Biochemist: How does an antibody Fv cover a surface that mixes charged side chains with an exposed tryptophan? That is the problem posed by our target, a GST N-terminal domain-containing protein from Myxococcota.

The target sequence: MIIYGASWCGPCHQAAAYLKQRGVPFIEKDIEQDGGAAREMQAKLATAGMRGGSIPVLDVRGKVLVGFDERAVDRALGQAL

The starting design: VH: EVKLDETGGGLVQPGRPMKLSCVASGFDFEEKRMNWVRQSPEKGLEWVAQILYEFLGYETYYSDSVKGRFTISRDDSKSSVYLQMNNLRAEDMGIYYCTSVVSYRSYWGQGTLVTVSA VL: DVVMTQTPLSLPVSLGDQASISCRSSQSLLTGSYGTLLHWYLQKPGQSPKLLIYKVSERASGVPDRFSGSGSGTDFTLKISRVEAEDLGVYFCSQTSFMPPTFGGGTKLEIK

This is the structural model for those sequences.
Amino acid sequence: MIIYGASWCGPCHQAAAYLKQRGVPFIEKDIEQDGGAAREMQAKLATAGMRGGSIPVLDVRGKVLVGFDERAVDRALGQAL
Amino acid sequence: EVKLDETGGGLVQPGRPMKLSCVASGFDFEEKRMNWVRQSPEKGLEWVAQILYEFLGYETYYSDSVKGRFTISRDDSKSSVYLQMNNLRAEDMGIYYCTSVVSYRSYWGQGTLVTVSA
Amino acid sequence: DVVMTQTPLSLPVSLGDQASISCRSSQSLLTGSYGTLLHWYLQKPGQSPKLLIYKVSERASGVPDRFSGSGSGTDFTLKISRVEAEDLGVYFCSQTSFMPPTFGGGTKLEIK
Repeated sequence: MIIYGASWCGPCHQAAAYLKQRGVPFIEKDIEQDGGAAREMQAKLATAGMRGGSIPVLDVRGKVLVGFDERAVDRALGQAL
Repeated sequence: EVKLDETGGGLVQPGRPMKLSCVASGFDFEEKRMNWVRQSPEKGLEWVAQILYEFLGYETYYSDSVKGRFTISRDDSKSSVYLQMNNLRAEDMGIYYCTSVVSYRSYWGQGTLVTVSA
Repeated sequence: DVVMTQTPLSLPVSLGDQASISCRSSQSLLTGSYGTLLHWYLQKPGQSPKLLIYKVSERASGVPDRFSGSGSGTDFTLKISRVEAEDLGVYFCSQTSFMPPTFGGGTKLEIK
């Protein structure tokens, strides 16, 4: 589980806090300080047929989500097979 | 060498508009967030507005004190960021700096003075 | 908004003295894996602010090692081990851990 975000991003912090509360292991990648993370995020968005435009971008075991929505995260966790 | 050069300040009457410009060089402008920060004797340093870059949808953010009156914009082809200031008030007066963060290091222009005369 | 409080407001020193400036935030600036985004600036007379220290303790390029930053959570310190005449000006702390970015009120370093 990956959160693509930046240090200044409030919703990115909220996503991390939510996953920590749920006991879900995750990695945060800073797309402003790590050019590889930015390219990785773009590749995943392109493969999913999505155009970003905001952070966070979440990779929930292959399911790509743009923005933080608890219900969307919960659905993706239930569907991640 | 990173350079930021603000222009457009001057004397303006309350309620009137003014537009600031900032020309950037020495970094990949189109990949960086841009900010306006102002400085006054009464309030010290105060963040005013931020604009993101194309990848992040050019999203904009404003301090509560300027929201609805100021508009930040950018033109990546000119490596320029702008601040349209409408309905200027006495509390808006100060030195306005254009800033950007490159690898956690902030860069500031020399500033442009905005004077709002009653 | 995160309130940044600096002390002292004015710090008179002799050349060669150690100087210490305090910055306190109204809430913890730790942001998980992104770290603590607390920065220090020097504004010399007639100039714009210039970065000295970022992320609590990292010196910006060209900043002498007599400048050091420390702290965690809500309490941060900038130290100058041996003050030189070129160090005069106003020092600001700033946080970018939370929107909006906020600044301390400044500490004027001046020679006795």

Structural biologist: All structures and binding effects here are computed, not measured. Numbering runs sequentially along each chain. Binder residues carry VH or VL, and the rest are the target's.

Biochemist: Take VH Tyr53 to Gly with VL Thr31 to Asp, Tyr34 to Arg and Ser97 to Tyr. VH Tyr53 hydrogen-bonds to Glu32, VL Thr31 and Ser97 graze His13, and VL Tyr34 lies against Gly5 through Ser7, His13, Glu28 and Asp30. Tell me if this compromises predicted binding.

Structural biologist: Yes, severely, and no reliable placement emerges. Losing the well-embedded VL Tyr34 may matter, but any of these mutations could contribute.

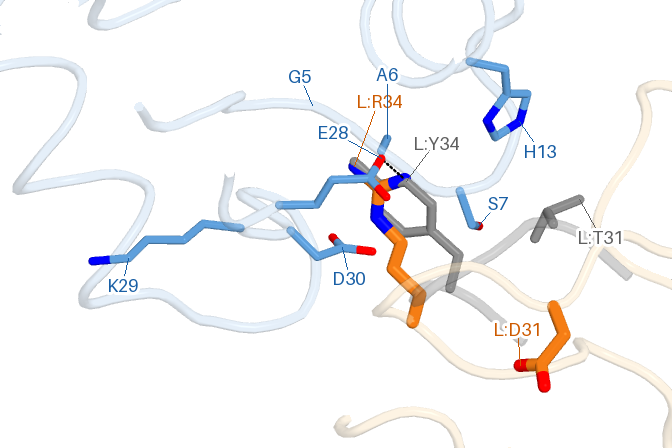
VL Tyr34 to Arg and Thr31 to Asp near His13, Glu28 and Asp30, with old side chains gray, new ones orange and target residues blue. These views use one predicted model apiece and draw its polar contacts as dashes; the description keeps to bonds found in a majority of the models.

Biochemist: VH Arg33 rests on Trp8 and salt-bridges Glu32, while VL Leu37 touches Ser7. Does VH Arg33 to Gly with VL Leu37 to Tyr lose predicted affinity?

Structural biologist: Yes, a great deal, and the docking is uncertain. Glycine presumably uncovers Trp8, and tyrosine may crowd Ser7.

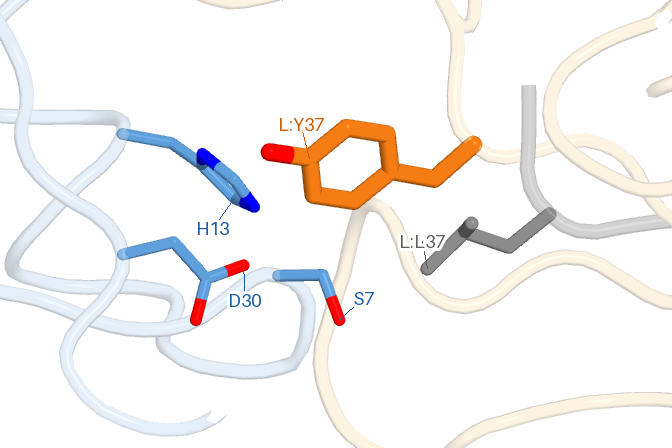
VL Leu37 to Tyr near Ser7, His13 and Asp30.

Biochemist: VH Ser103 brushes Gln33, as VL Thr31 does His13. Classify VH Ser103 to Ala with VL Thr31 to Leu: enhancing, neutral or detrimental?

Structural biologist: Neutral, as modelled. The alanine holds no contact. The leucine meets Ser7 and His13, but VL Tyr34 slips off Gly5 and Glu28, perhaps cancelling the gain.

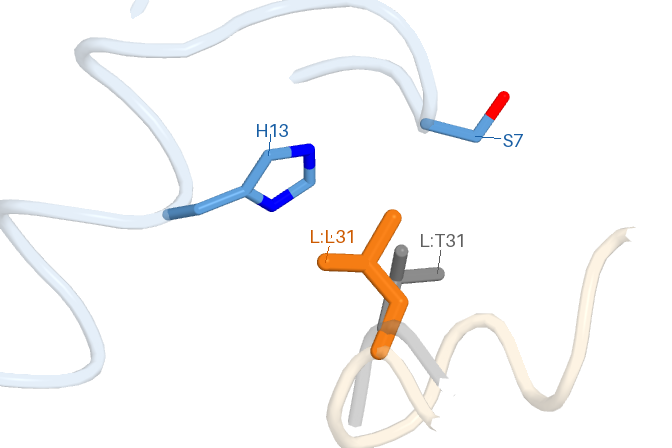
VL Thr31 to Leu beside Ser7 and His13.

Biochemist: Do VL Gly32 to Tyr and Thr96 to Asp, at positions without lasting contacts, strengthen predicted binding?

Structural biologist: No, it stays about the same. The tyrosine reaches Ala16, Ala17 and Lys20, and the aspartate skims Ser7 and Trp8. Burying a charge might offset the added packing.

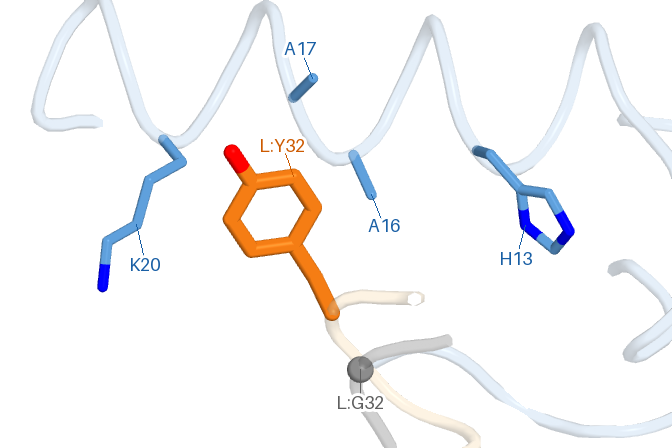
VL Gly32 to Tyr near Ala16, Ala17 and Lys20.

Biochemist: VH Phe55 leans on Met41 and Gln42, and VH Leu56 on Trp8, Ser54 and Ile55. Do VH Phe55 to Val and Leu56 to Pro render the binder less effective?

Structural biologist: Yes, less effective in the prediction, with no dependable arrangement. Valine may fall short, and proline may distort the loop.

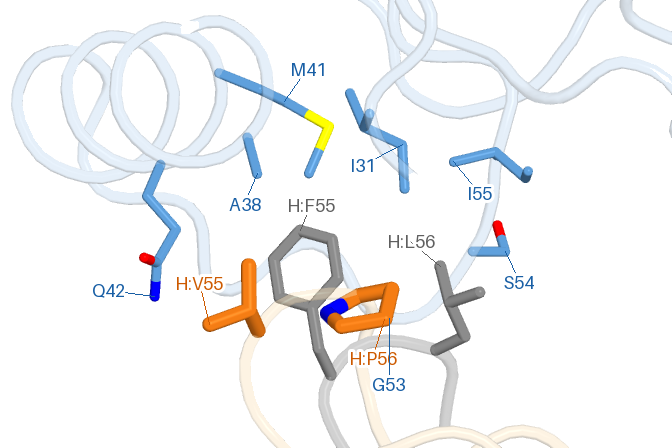
VH Phe55 to Val and Leu56 to Pro near Met41, Gln42 and Ile55.

Biochemist: Tell me if VH Phe55 to Leu, at that Met41 contact, compromises binding alongside VL Gly32 to Tyr, where glycine holds nothing.

Structural biologist: It doesn't; predicted binding strengthens, making this the working design. The leucine adds Ala38, the tyrosine meets Ala17 and Lys20, and VH Leu56 gains Ile31. Leucine may fit that helix better, though neither mutation appears alone.

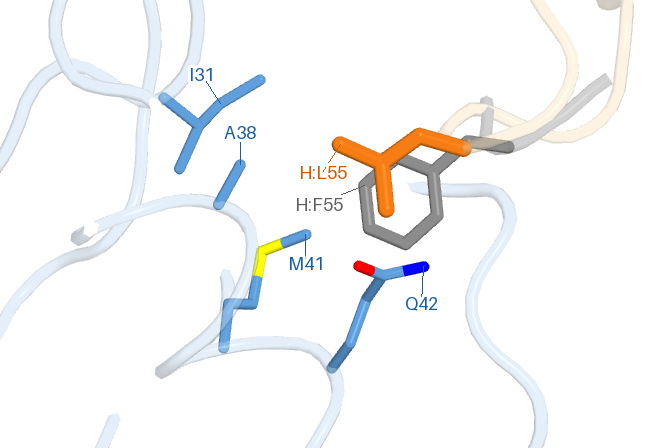
VH Phe55 to Leu among Ile31, Ala38, Met41 and Gln42.

Biochemist: VH Leu52 touches Trp8, and VL Ser97 makes a backbone hydrogen bond to His13. Does VH Leu52 to Phe with VL Ser97 to Trp lose affinity?

Structural biologist: Yes, predicted affinity falls sharply, and the placement is unreliable. Both larger rings may lack room.

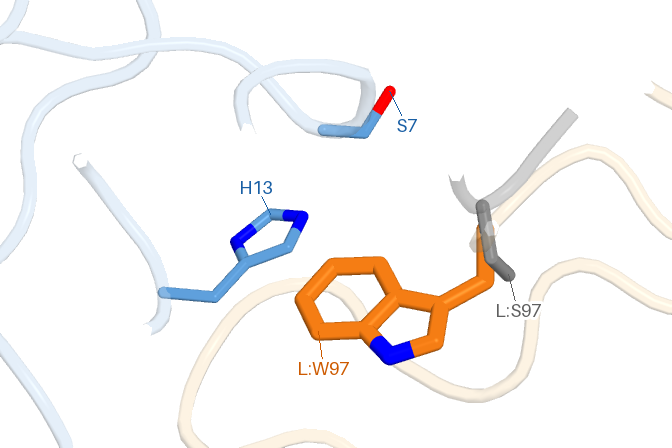
VL Ser97 to Trp near Ser7 and His13.

Biochemist: VL Tyr32 contacts Ala17 and Lys20, while VL Tyr34 hydrogen-bonds to Ala6 and Glu28 amid broad packing. How do you classify VL Tyr32 to Leu with Tyr34 to Glu?

Structural biologist: Strongly detrimental, by prediction. The leucine touches Ala16 and Lys20, but the glutamate packs only against Ser7 and probably repels nearby Asp30. VH Tyr104 also loses its hydrogen bond to Asp30.

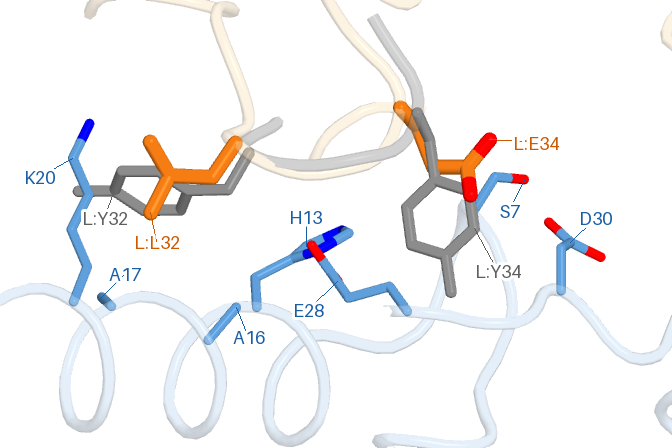
VL Tyr34 to Glu and Tyr32 to Leu near Lys20, Glu28 and Asp30.

Biochemist: VH Leu55 covers Ala38, Met41 and Gln42, and VL Leu37 meets Ser7. Does VH Leu55 to His with VL Leu37 to Tyr strengthen binding?

Structural biologist: No, predicted binding gets much weaker, without a trustworthy docking. Histidine may be too polar there, and both variants carrying VL Tyr37 fare badly, suggesting crowding.

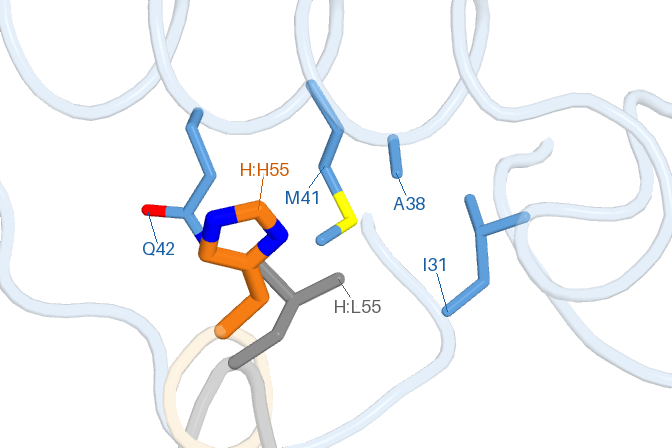
VH Leu55 to His near Ala38, Met41 and Gln42.

Biochemist: VH Gly57 grazes Gly53, and VH Val101 holds no contact. Do VH Gly57 to Asn and Val101 to Thr make the binder less effective?

Structural biologist: No, more effective as modelled, so both stay. The asparagine settles against Gly53 and VH Leu56 gains Ser54, perhaps seating that loop better. The threonine still holds no contact.

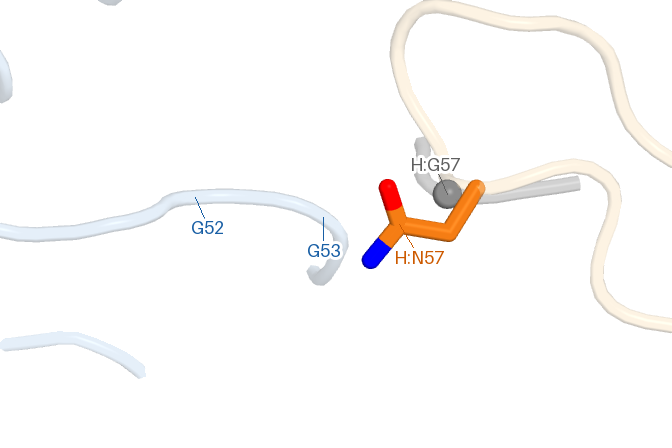
VH Gly57 to Asn beside Gly52 and Gly53.

Biochemist: VL Phe98 rests on His13, and VL Met99 brushes Trp8. Tell me if VL Phe98 to Tyr with Met99 to Ser compromises binding.

Structural biologist: It doesn't; predicted binding improves, and both carry forward. The tyrosine adds Gly10, and the serine hydrogen-bonds to Trp8, backbone to backbone. This closer fit seemingly outweighs losing the salt bridge from VH Arg33 to Glu32.

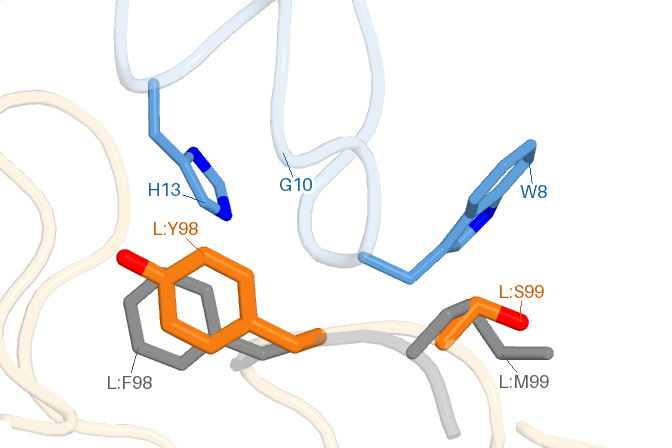
VL Phe98 to Tyr and Met99 to Ser near Trp8, Gly10 and His13.

Biochemist: Consider VH Glu31 to Lys, Ser103 to Asn and Ser106 to Thr, with VL Ser33 to Thr. In order, the old residues skim Glu32, skim Gln33, hold nothing, and hydrogen-bond to Glu28. Is affinity lost?

Structural biologist: No, predicted affinity rises, and all join the working design. These positions keep their contacts and VL Tyr34 loses its hydrogen bond to Ala6, so contacts don't explain the gain. Reversing the charge near Glu32 might help.

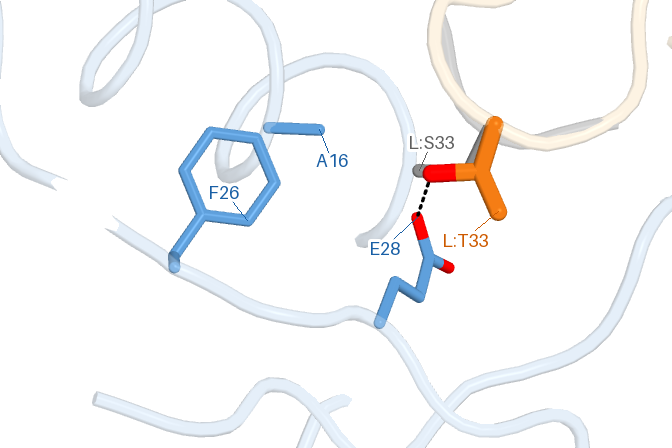
VL Ser33 to Thr near Ala16, Phe26 and Glu28.

Biochemist: VH Leu55 now touches Ile31, Met41 and Gln42, while VL Tyr34 spans Ala6, Ser7, His13, Glu28 and Asp30. Is VH Leu55 to Ala with VL Tyr34 to Leu enhancing, neutral or detrimental?

Structural biologist: Markedly detrimental in the model. The alanine hardly reaches the helix, and the leucine retains only Ser7. Both probably leave gaps.

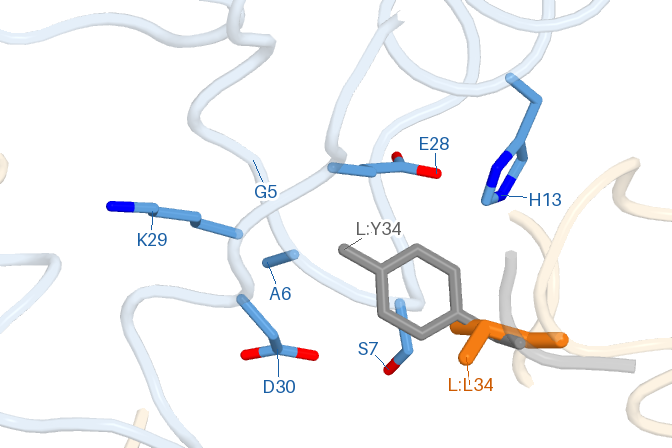
VL Tyr34 to Leu near Ser7, His13, Glu28 and Asp30.

Biochemist: VH Met34 holds no contact, and VH Tyr53 packs against and hydrogen-bonds to Glu32. Do VH Met34 to Ile and Tyr53 to Phe strengthen binding?

Structural biologist: Yes, they are predicted to, and both stay. The phenylalanine covers Ile31 and Glu32, and VH Lys32 gains Glu32 and Gln33, although VH Lys31 nears like-charged Arg39 and VH Asn57 leaves Gly53. The hydroxyl seems dispensable, and the isoleucine could help only indirectly.

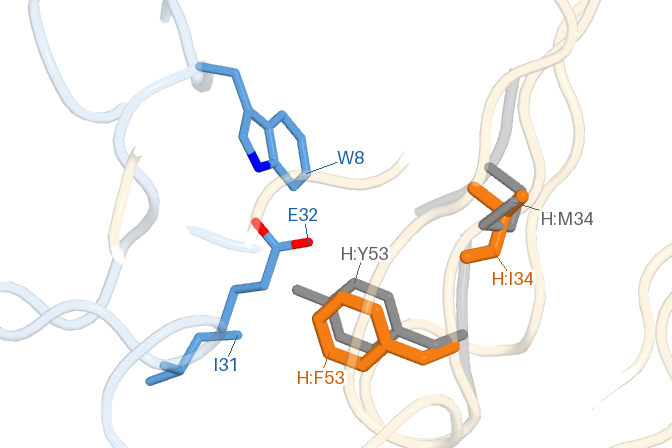
VH Tyr53 to Phe and Met34 to Ile, with Trp8, Ile31 and Glu32.

Biochemist: VH Lys32 touches Gln33 and hydrogen-bonds to Glu32's backbone, while VL Tyr32 contacts Ala16, Lys20 and Phe26. Do VH Lys32 to Arg and VL Tyr32 to Phe make the binder less effective?

Structural biologist: No, about equally effective by prediction, so neither is kept. The arginine drops Gln33 and the phenylalanine drops Ala16, but the preserved charge and ring apparently suffice.

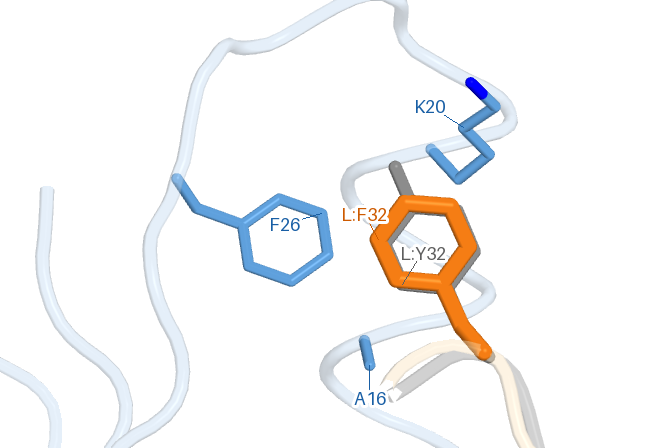
VL Tyr32 to Phe near Ala16, Lys20 and Phe26.

Biochemist: Which design is best overall?

Structural biologist: The working design that gained VH Ile34 and Phe53. Its interface is confidently modelled, and its predicted binding is far better than at the start.

Its sequence: VH: EVKLDETGGGLVQPGRPMKLSCVASGFDFEKKRINWVRQSPEKGLEWVAQILFELLNYETYYSDSVKGRFTISRDDSKSSVYLQMNNLRAEDMGIYYCTSTVNYRTYWGQGTLVTVSA VL: DVVMTQTPLSLPVSLGDQASISCRSSQSLLTYTYGTLLHWYLQKPGQSPKLLIYKVSERASGVPDRFSGSGSGTDFTLKISRVEAEDLGVYFCSQTSYSPPTFGGGTKLEIK

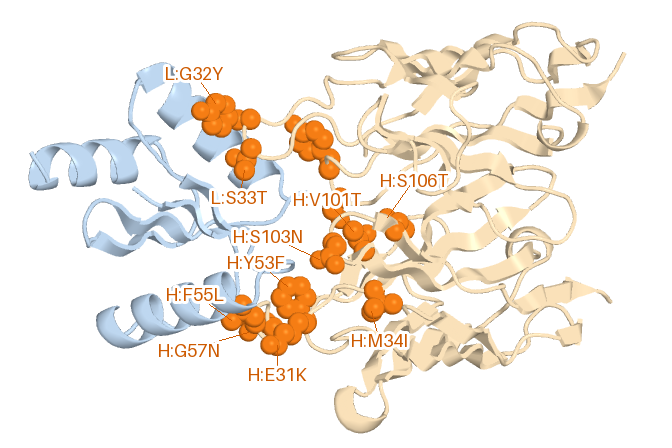
The whole final complex, with the target pale blue, the binder pale orange and side chains that differ from the start as orange spheres.

Biochemist: What does this target want from a binder?

Structural biologist: The predictions favor tyrosine at VL 34, between Ser7, His13 and the acidic Glu28 and Asp30, supported by hydrogen bonds from VL Thr33 and VH Tyr104. They favor VH Arg33, Leu52 and Leu56 around Trp8, with VH Phe53 and Leu55 giving hydrophobic cover toward Ile31 and Met41. VL Tyr98 and a small VL Ser99 suit the stretch from Trp8 to His13, and either tyrosine or phenylalanine serves at VL 32.

Since the mutations come in groups, blame is tentative. Still, the predictions argue against replacing VL Tyr34, especially with an acid, against small or polar residues at VH 55, and against bulky rings at VL 37, VL 97 or VH 52.